Side-chain replacements in a minibinder against a Micromonospora glyoxalase

The target was a glyoxalase from Micromonospora, possibly a single domain of the protein. Its binding site consisted of strands bearing aromatic and aliphatic side chains, bordered by loops rich in glycine and glutamate.

Target sequence: MTSTPVTWFEIGTDRPDEAQGFYAELFGWTFTEEGTAEGGSYRTTTAGEPTGIGGGIRALAEGAPGYAILYAEVADVAQACGRAEAAGGTVLTPPRTTPGGLTLALLRDPVGTHLGLFSSGATA

Starting binder, 65 residues: MTRKELLEEMKELAENYPELRRYYESMAALAEEFENGELEDFSAEDVQSILIIFLGMMRRIARRQ

This is the structural model for those sequences.
């Protein structure tokens, strides 16, 4: 089994302008507003080019608790969820697979940290 | 960006970086499935967010090359 890459991070916050300003000031990150379907805000960054991974800031509803989450790509999301449960983790959102094969799940590790998993459905 | 615009950029990246084609094909399928009403468990917001994230990952991989 090869090493599983973390490919994306997401910061969720009800204060996205303040969060963006913090990372821009501290690290010099630049952000692009991509928007969402309902006029919401999702801002992407290539944090620490060329060596870092990319990520985004998702605007949350006022009062929603903030979070930071990593996403990892795995070959088989359902198998990874089973292994996570055997290792003491919890599957928060069971694997959902689209007709085209995209599969997504959300886990909580044994110490309470959330992690996203996905498979694009294409062969590795 | 609209879903159309996101997919157009993904297509261009996949044409220039063959290892990204799997991501583009997955996202093109997702968008078509959503438009056809085949994704009962995914909202428009879900689909938009997924497309944004995949394009971001693709942009990052392309820049590293």
């Amino acid at each position: 089994m090869t090493s599983t890459p973390v490919t994306w991070f997401e910061i969720g916050t009800d204060r996205p302008d303040e969060a963006q300003g913090f990372y821009a000031e501290l690290f010099g990150w630049t952000f692009t507003e991509e928007g969402t379907a309902e006029g919401g805000s999702y801002r992407t960054t290539t944090a620490g080019e060329p060596t870092g991974i990319g990520g985004g800031i998702r605007a949350l509803a006022e009062g929603a608790p903030g979070y930071a989450i990593l996403y990892a790509e795995v070959a088989d999301v359902a198998q990874a969820c089973g292994r996570a449960e055997a290792a003491g983790g919890t599957v928060l959102t069971p694997p959902r697979t689209t007709p085209g094969g995209l599969t997504l799940a959300l886990l909580r590790d044994p110490v309470g940290t959330h992690l996203g998993l996905f498979s694009s459905g294409a062969t590795a | 960006m609209t879903r159309k615009e996101l997919l157009e950029e993904m297509k261009e990246l996949a044409e220039n970086y063959p290892e990204l084609r799997r991501y583009y094909e997955s996202m093109a399928a997702l968008a078509e499935e959503f438009e056809n009403g085949e994704l009962e468990d995914f909202s428009a917001e879900d689909v938009q967010s997924i497309l944004i994230i995949f394009l971001g990952m693709m942009r990052r991989i392309a820049r590293r090359q």

The binder initially laid helix 3 across target W8, Y42 and F118, and helix 2 against target L102 and S120. All structures and effects on binding were computed, and none was tested experimentally. Each design was made from the baseline, the best design up to that point, and combined several replacements, so individual contributions could only be inferred. Replaced positions always belong to the binder.

1. The first design replaced L with M at position 30, I with F at position 50 and R with E at position 64. L30 and I50 had rested against target L102, and R64 had hydrogen-bonded to the backbone of target G52. Bearing these replacements, the binder was predicted to bind less strongly. F50 lay against target L104 instead, while M30 and E64 only grazed the target. Looser packing around target L102 and the missing hydrogen bond probably contributed. The baseline was kept.

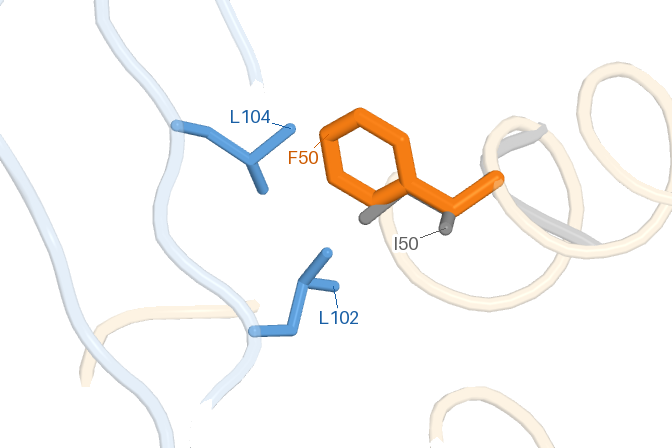
I to F at position 50 beside target L102 and L104, with the old side chain gray, the new one orange and target residues blue. Only one of the repeated predictions is pictured each time, with dashes for its possible hydrogen bonds; the text counts only contacts that most of the models share.

2. The replacements were E to G at position 33 and R to S at position 59. Binder E33 had touched target P99 and hydrogen-bonded to the G100 backbone, while R59 had formed a salt bridge with target E34. The predicted direction of binding was downward. G33 hardly reached target P99, and S59 had no steady partner, suggesting that both were too short to maintain the polar contacts. Neither was retained.

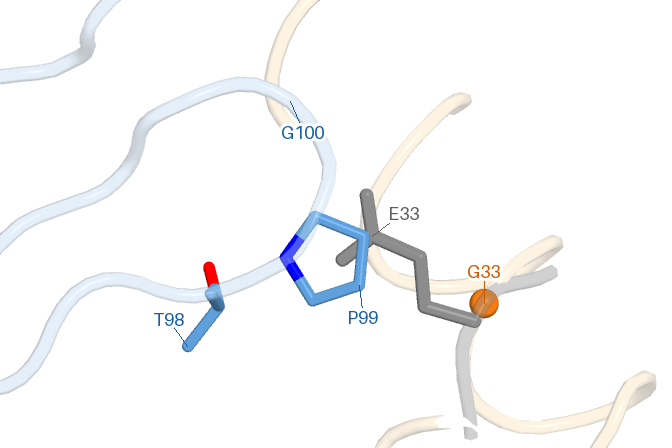
E to G at position 33, with target T98, P99 and G100.

3. This design combined S to N at position 26, F to E at position 42 and M to N at position 57. S26 had hydrogen-bonded to target S120, F42 had contacted target R96, T98 and L104, and M57 had met target T7, W8 and F118. With these replacements, the binder was predicted to hold the target far less firmly. No reliable complex emerged, plausibly because two hydrophobic contacts had become polar. The baseline stood.

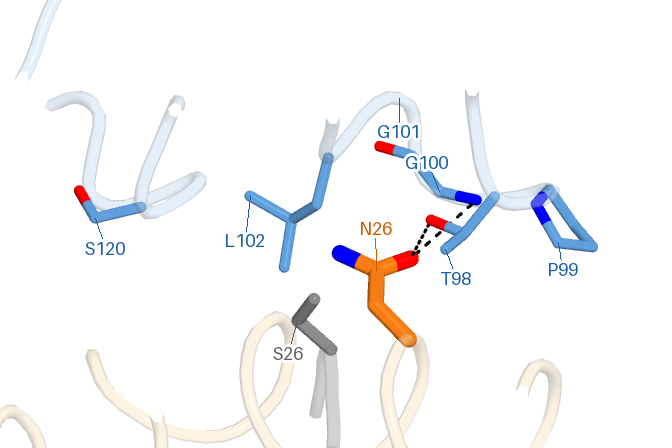
S to N at position 26, with target T98, L102 and S120.

4. The replacements were G to V at position 56, R to N at position 63 and R to L at position 64. G56 had grazed target W8, R63 had paired with target E49, and R64 had bonded to the target G52 backbone. Relative to the baseline, the modeled interaction was weaker. V56 settled against target W8 and T44, but this apparently did not offset the loss of both arginines' polar contacts. The design was set aside.

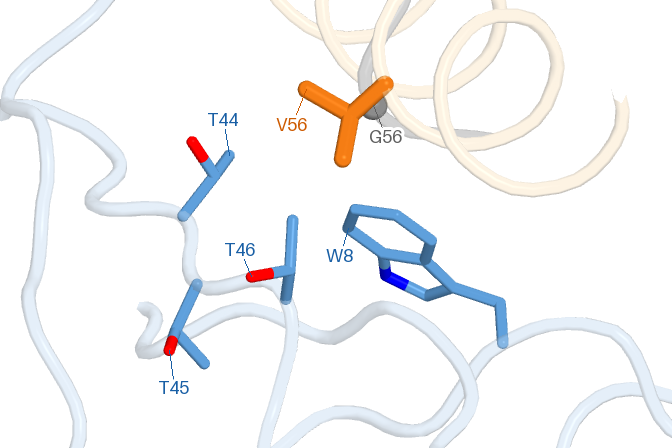
G to V at position 56, with target W8 and T44.

5. This design carried E to L at position 33 and I to V at position 53. Binder E33 had engaged target P99 and G100, and binder I53 had lain against target W8 and Y42. Were these replacements adopted, the target would be expected to be held much more weakly. The binder could not be placed with confidence. Leucine cannot form a side-chain hydrogen bond, and valine may have underfilled the aromatic patch. Both were dropped.

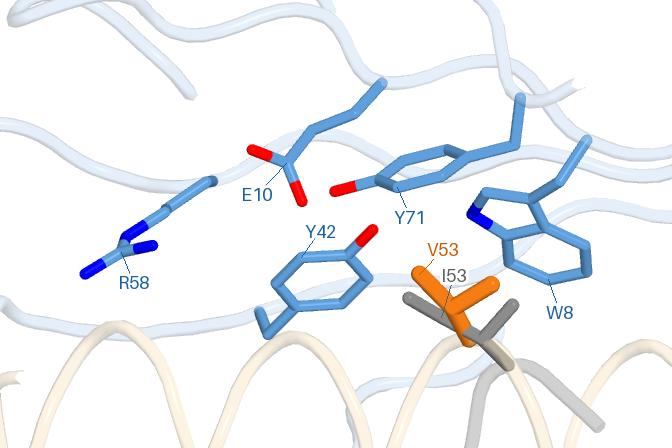
I to V at position 53, with target W8, Y42 and Y71.

6. The replacements were Y to E at position 23, A to G at position 29 and E to R at position 38. Y23 had hydrogen-bonded to target E73 and touched S120, while the other two had skimmed target G100 and P99, respectively. Bearing these changes, the binder was predicted to bind far less strongly. Its placement was uncertain. Glutamate may have repelled target E73, and glycine may have destabilized helix 2. The baseline was unchanged.

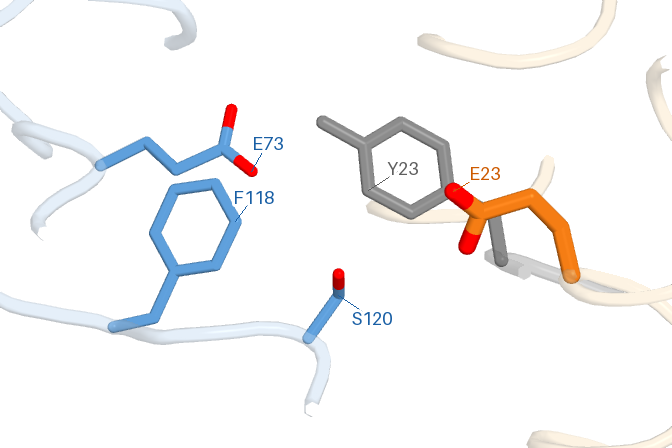
Y to E at position 23, with target E73, F118 and S120.

7. This design paired Y to N at position 23 with E to F at position 38. The tyrosine had contacted target E73 and S120, and the glutamate had brushed target P99. Predicted binding moved sharply downward, and no dependable pose was obtained. Because asparagine is neutral, loss of the tyrosine ring offered an explanation common to this design and the preceding one that charge repulsion did not. Neither replacement was kept.

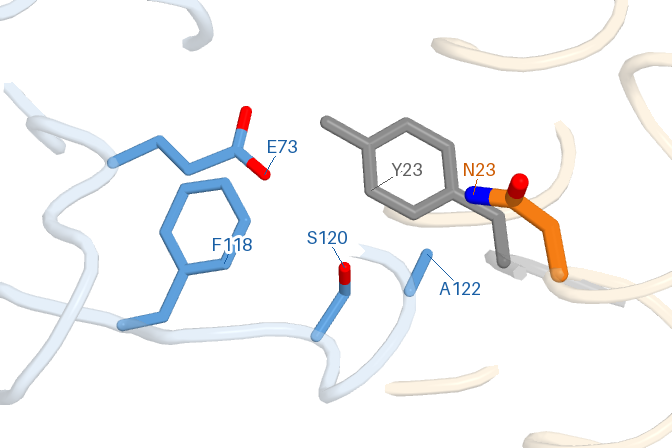
Y to N at position 23, with target E73, F118 and S120.

8. The replacements were E to L at position 38, E to S at position 45 and I to M at position 53. Binder E38 had brushed target P99, E45 had hydrogen-bonded to target T36 and A37, and binder I53 had contacted target W8 and Y42. With these replacements, the binder was predicted to hold the target more firmly. M53 reached target W8, Y71 and F118, S45 hydrogen-bonded to target G39 and R58, and L38 made no steady contact. Binder R3 and D46 gained salt bridges to target E38 and R58, respectively. Flexible methionine probably suited the aromatic patch, while serine removed a negative charge near an acidic loop. This design became the baseline.

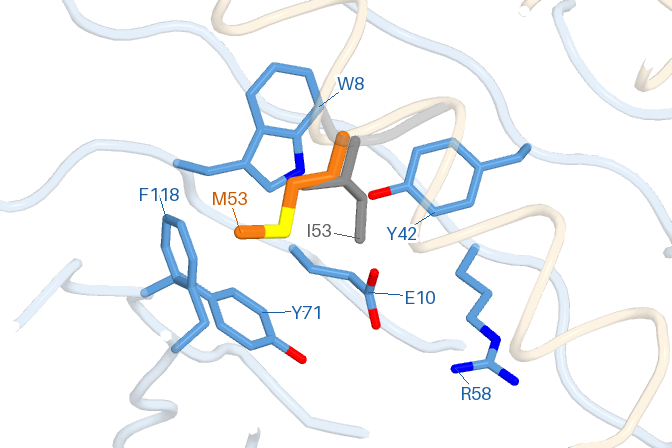
I to M at position 53, with target W8, Y42, Y71 and F118.

9. This design combined A to K at position 44, D to N at position 46 and R to H at position 59. A44 had touched target E38, while D46 and R59 had formed salt bridges with target R58 and E34. Relative to the baseline, the computed interaction was much weaker. No trustworthy arrangement was found, perhaps because largely neutral side chains could sustain neither bridge. The baseline was retained.

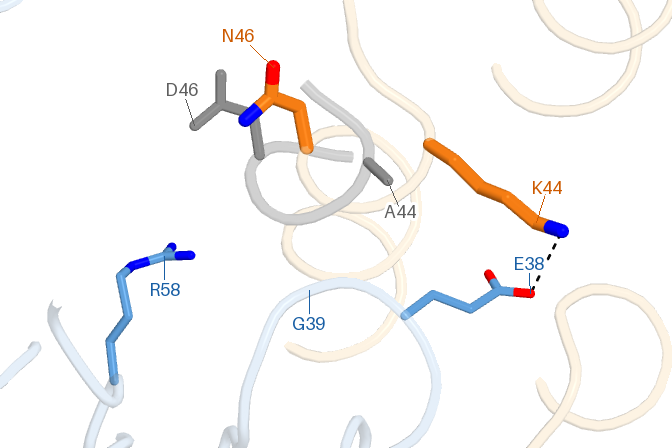
A to K at position 44 and D to N at position 46, with target E38, G39 and R58.

10. The replacements were E to K at position 33, I to N at position 52 and F to M at position 54. Binder E33 had engaged target P99 and G100, I52 had met target E34 and Y42, and F54 had rested on target L102 and F118. Were these adopted, the predicted hold on the target would be far weaker. The pose was unresolved, but a polar residue and the loss of a ring may have disrupted the hydrophobic face of helix 3. None was carried forward.

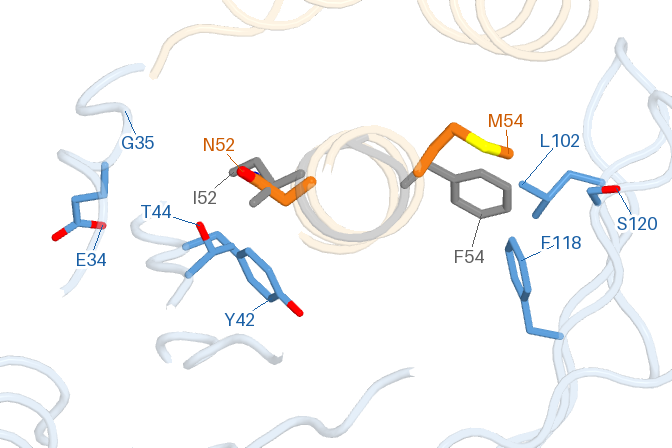
I to N at position 52 and F to M at position 54, with target E34, Y42, L102 and F118.

11. This design carried Y to K at position 23, A to K at position 44 and S to W at position 45. Y23 had contacted target E73 and S120, A44 target E38, and S45 target G39 and R58. Bearing these replacements, the binder was predicted to bind much less strongly. K23 paired with target E73, K44 touched target L106, and W45 hydrogen-bonded to target Y71 while lying against T93 and L104 through L106. These new partners suggested that the binder had shifted, possibly to accommodate tryptophan. The baseline stood.

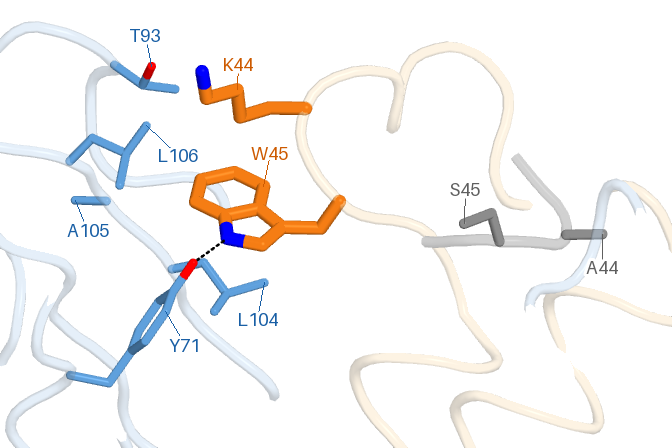
S to W at position 45 and A to K at position 44, with the old binder laid onto the new pose beside target Y71, T93, L104 and L106.

12. The replacements were E to F at position 33, I to H at position 52 and R to F at position 60. Binder E33 had engaged target P99 and G100, and I52 target E34 and Y42. R60 had paired with target E49 and bonded to the P50 and G52 backbones. The predicted direction of binding was steeply downward, with no credible pose. Phenylalanine can supply none of the arginine's polar bonds, which was one likely cause. The design was discarded.

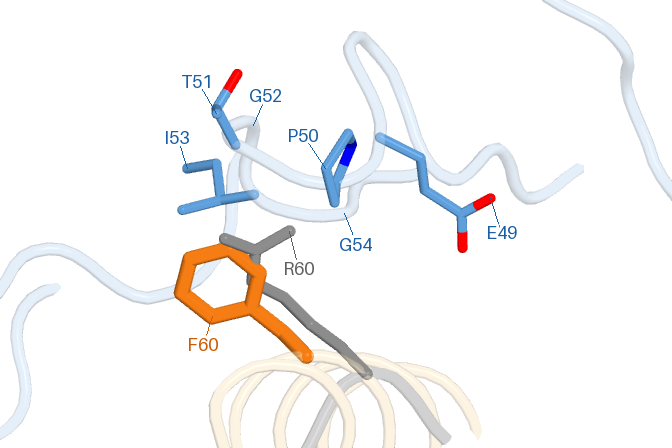
R to F at position 60, with target E49, P50, G52 and I53.

13. This design paired M to R at position 1 with F to Y at position 34. M1 had rested on target E34 and shared a backbone hydrogen bond with it, while binder F34 had grazed target E38. With these replacements, the modeled binder held the target more firmly. R1 formed a salt bridge with target E34 and a backbone bond with G35, and binder D41 paired with target R96. Y34 remained peripheral, so charge complementarity was a plausible explanation, although the replacements were not separated. Both entered the baseline.

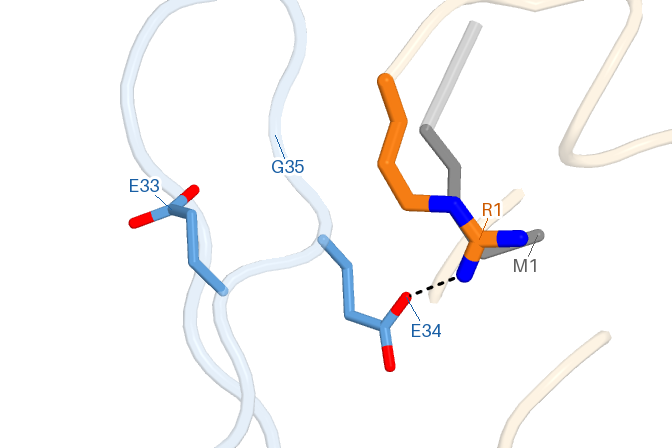
M to R at position 1, with target E33, E34 and G35.

14. The replacements were R to N at position 22, S to A at position 49 and M to I at position 57. R22 had bonded to target E73 and S120, S49 had touched target Y42 and hydrogen-bonded to R58, and M57 had met target T7, W8 and F118. Relative to the baseline, the predicted interaction was stronger. N22 bonded to the target G121 backbone and touched A122, A49 stayed against target Y42 and R58, and I57 against target W8 and F118. Binder Y23 exchanged target E73 for L102, and S26 gained a hydrogen bond to target T98. A resettled helix 2 and the helix-favoring alanine may have outweighed the lost polar bonds. This design became the baseline.

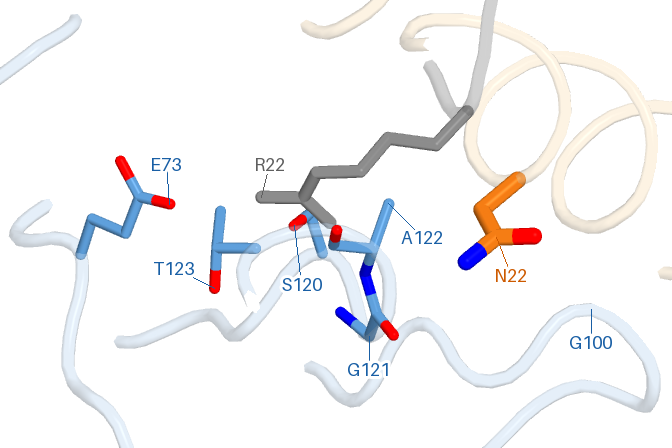
R to N at position 22, with target E73, S120, G121 and A122.

15. This design combined S to Q at position 26 and R to M at position 63. S26 had hydrogen-bonded to target T98 and the L102 backbone, and R63 had paired with target E49. Were these adopted, the target would be expected to be held more weakly. Q26 bonded to the target S120 backbone instead, M63 scarcely reached target E49, and binder I57 lost contact with target W8. The missing salt bridge probably contributed. The baseline was kept.

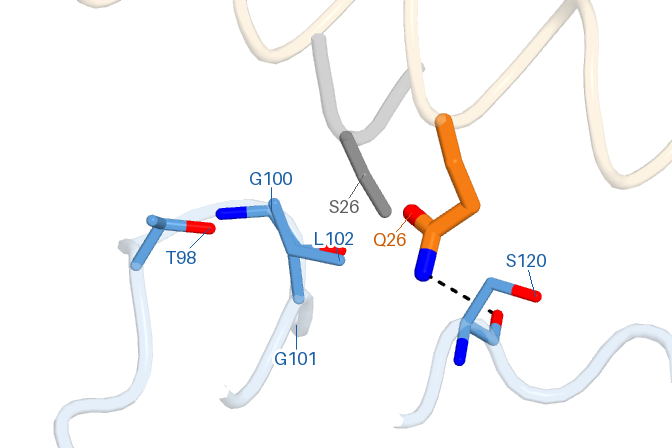
S to Q at position 26, with target T98, L102 and S120.

16. The replacements were R to E at position 3, D to V at position 46 and F to P at position 54. R3 and D46 had paired with target E38 and R58, and F54 had rested on target L102 and F118. Bearing these replacements, the binder was predicted to bind far less strongly. No reliable complex was obtained. Both salt bridges were presumably lost, and proline probably distorted helix 3. None was retained.

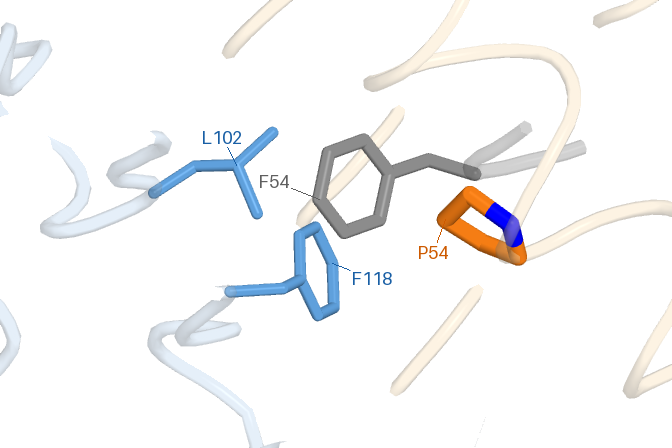
F to P at position 54, with target L102 and F118.

17. This design carried T to L at position 2, S to L at position 26 and A to Q at position 44. T2 had skimmed target T36, S26 had bonded to target T98 and L102, and A44 had touched target E38. Predicted binding showed no clear movement in either direction. L26 lay against target G101, L102 and S120, Q44 met target E38 and G39, and L2 had no steady partner. The new contacts may have balanced the loss of the serine's hydrogen bonds and binder R3's salt bridge. The baseline was unchanged.

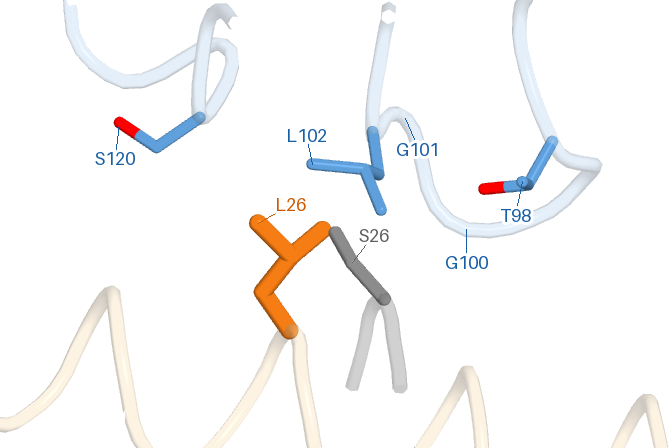
S to L at position 26, with target G101, L102 and S120.

Design 14, which also carried the replacements from designs 8 and 13, was the best overall. Its interface was modeled with confidence, and its predicted binding was far better than that of the starting binder.

Final binder: RTRKELLEEMKELAENYPELRNYYESMAALAEEYENGLLEDFSASDVQAILIMFLGIMRRIARRQ

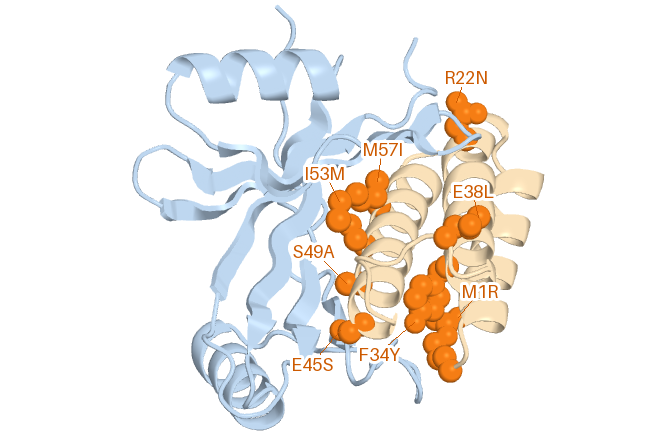
The final complex, with the target pale blue, the binder pale orange and side chains that differ from the start as orange spheres.

The predictions favored a hydrophobic face on binder helix 3, with A49, I50, I52, M53, F54 and I57 covering target W8, Y42, Y71, L102, L104 and F118. Around it they favored complementary charges: arginines at binder positions 1, 3, 59, 60 and 63 facing target E34, E38 and E49, and aspartate at position 46 facing target R58. Small polar side chains at positions 22, 26 and 45, together with binder Q48, supplied hydrogen bonds, although one design tolerated leucine at position 26.

The predictions disfavored designs that put polar residues or proline into the hydrophobic face, placed tryptophan at position 45, or removed the charges at positions 46, 59, 60 or 63. Every design that replaced binder Y23 or E33 also fared worse. These preferences all came from combined replacements and remain inferences for any single position.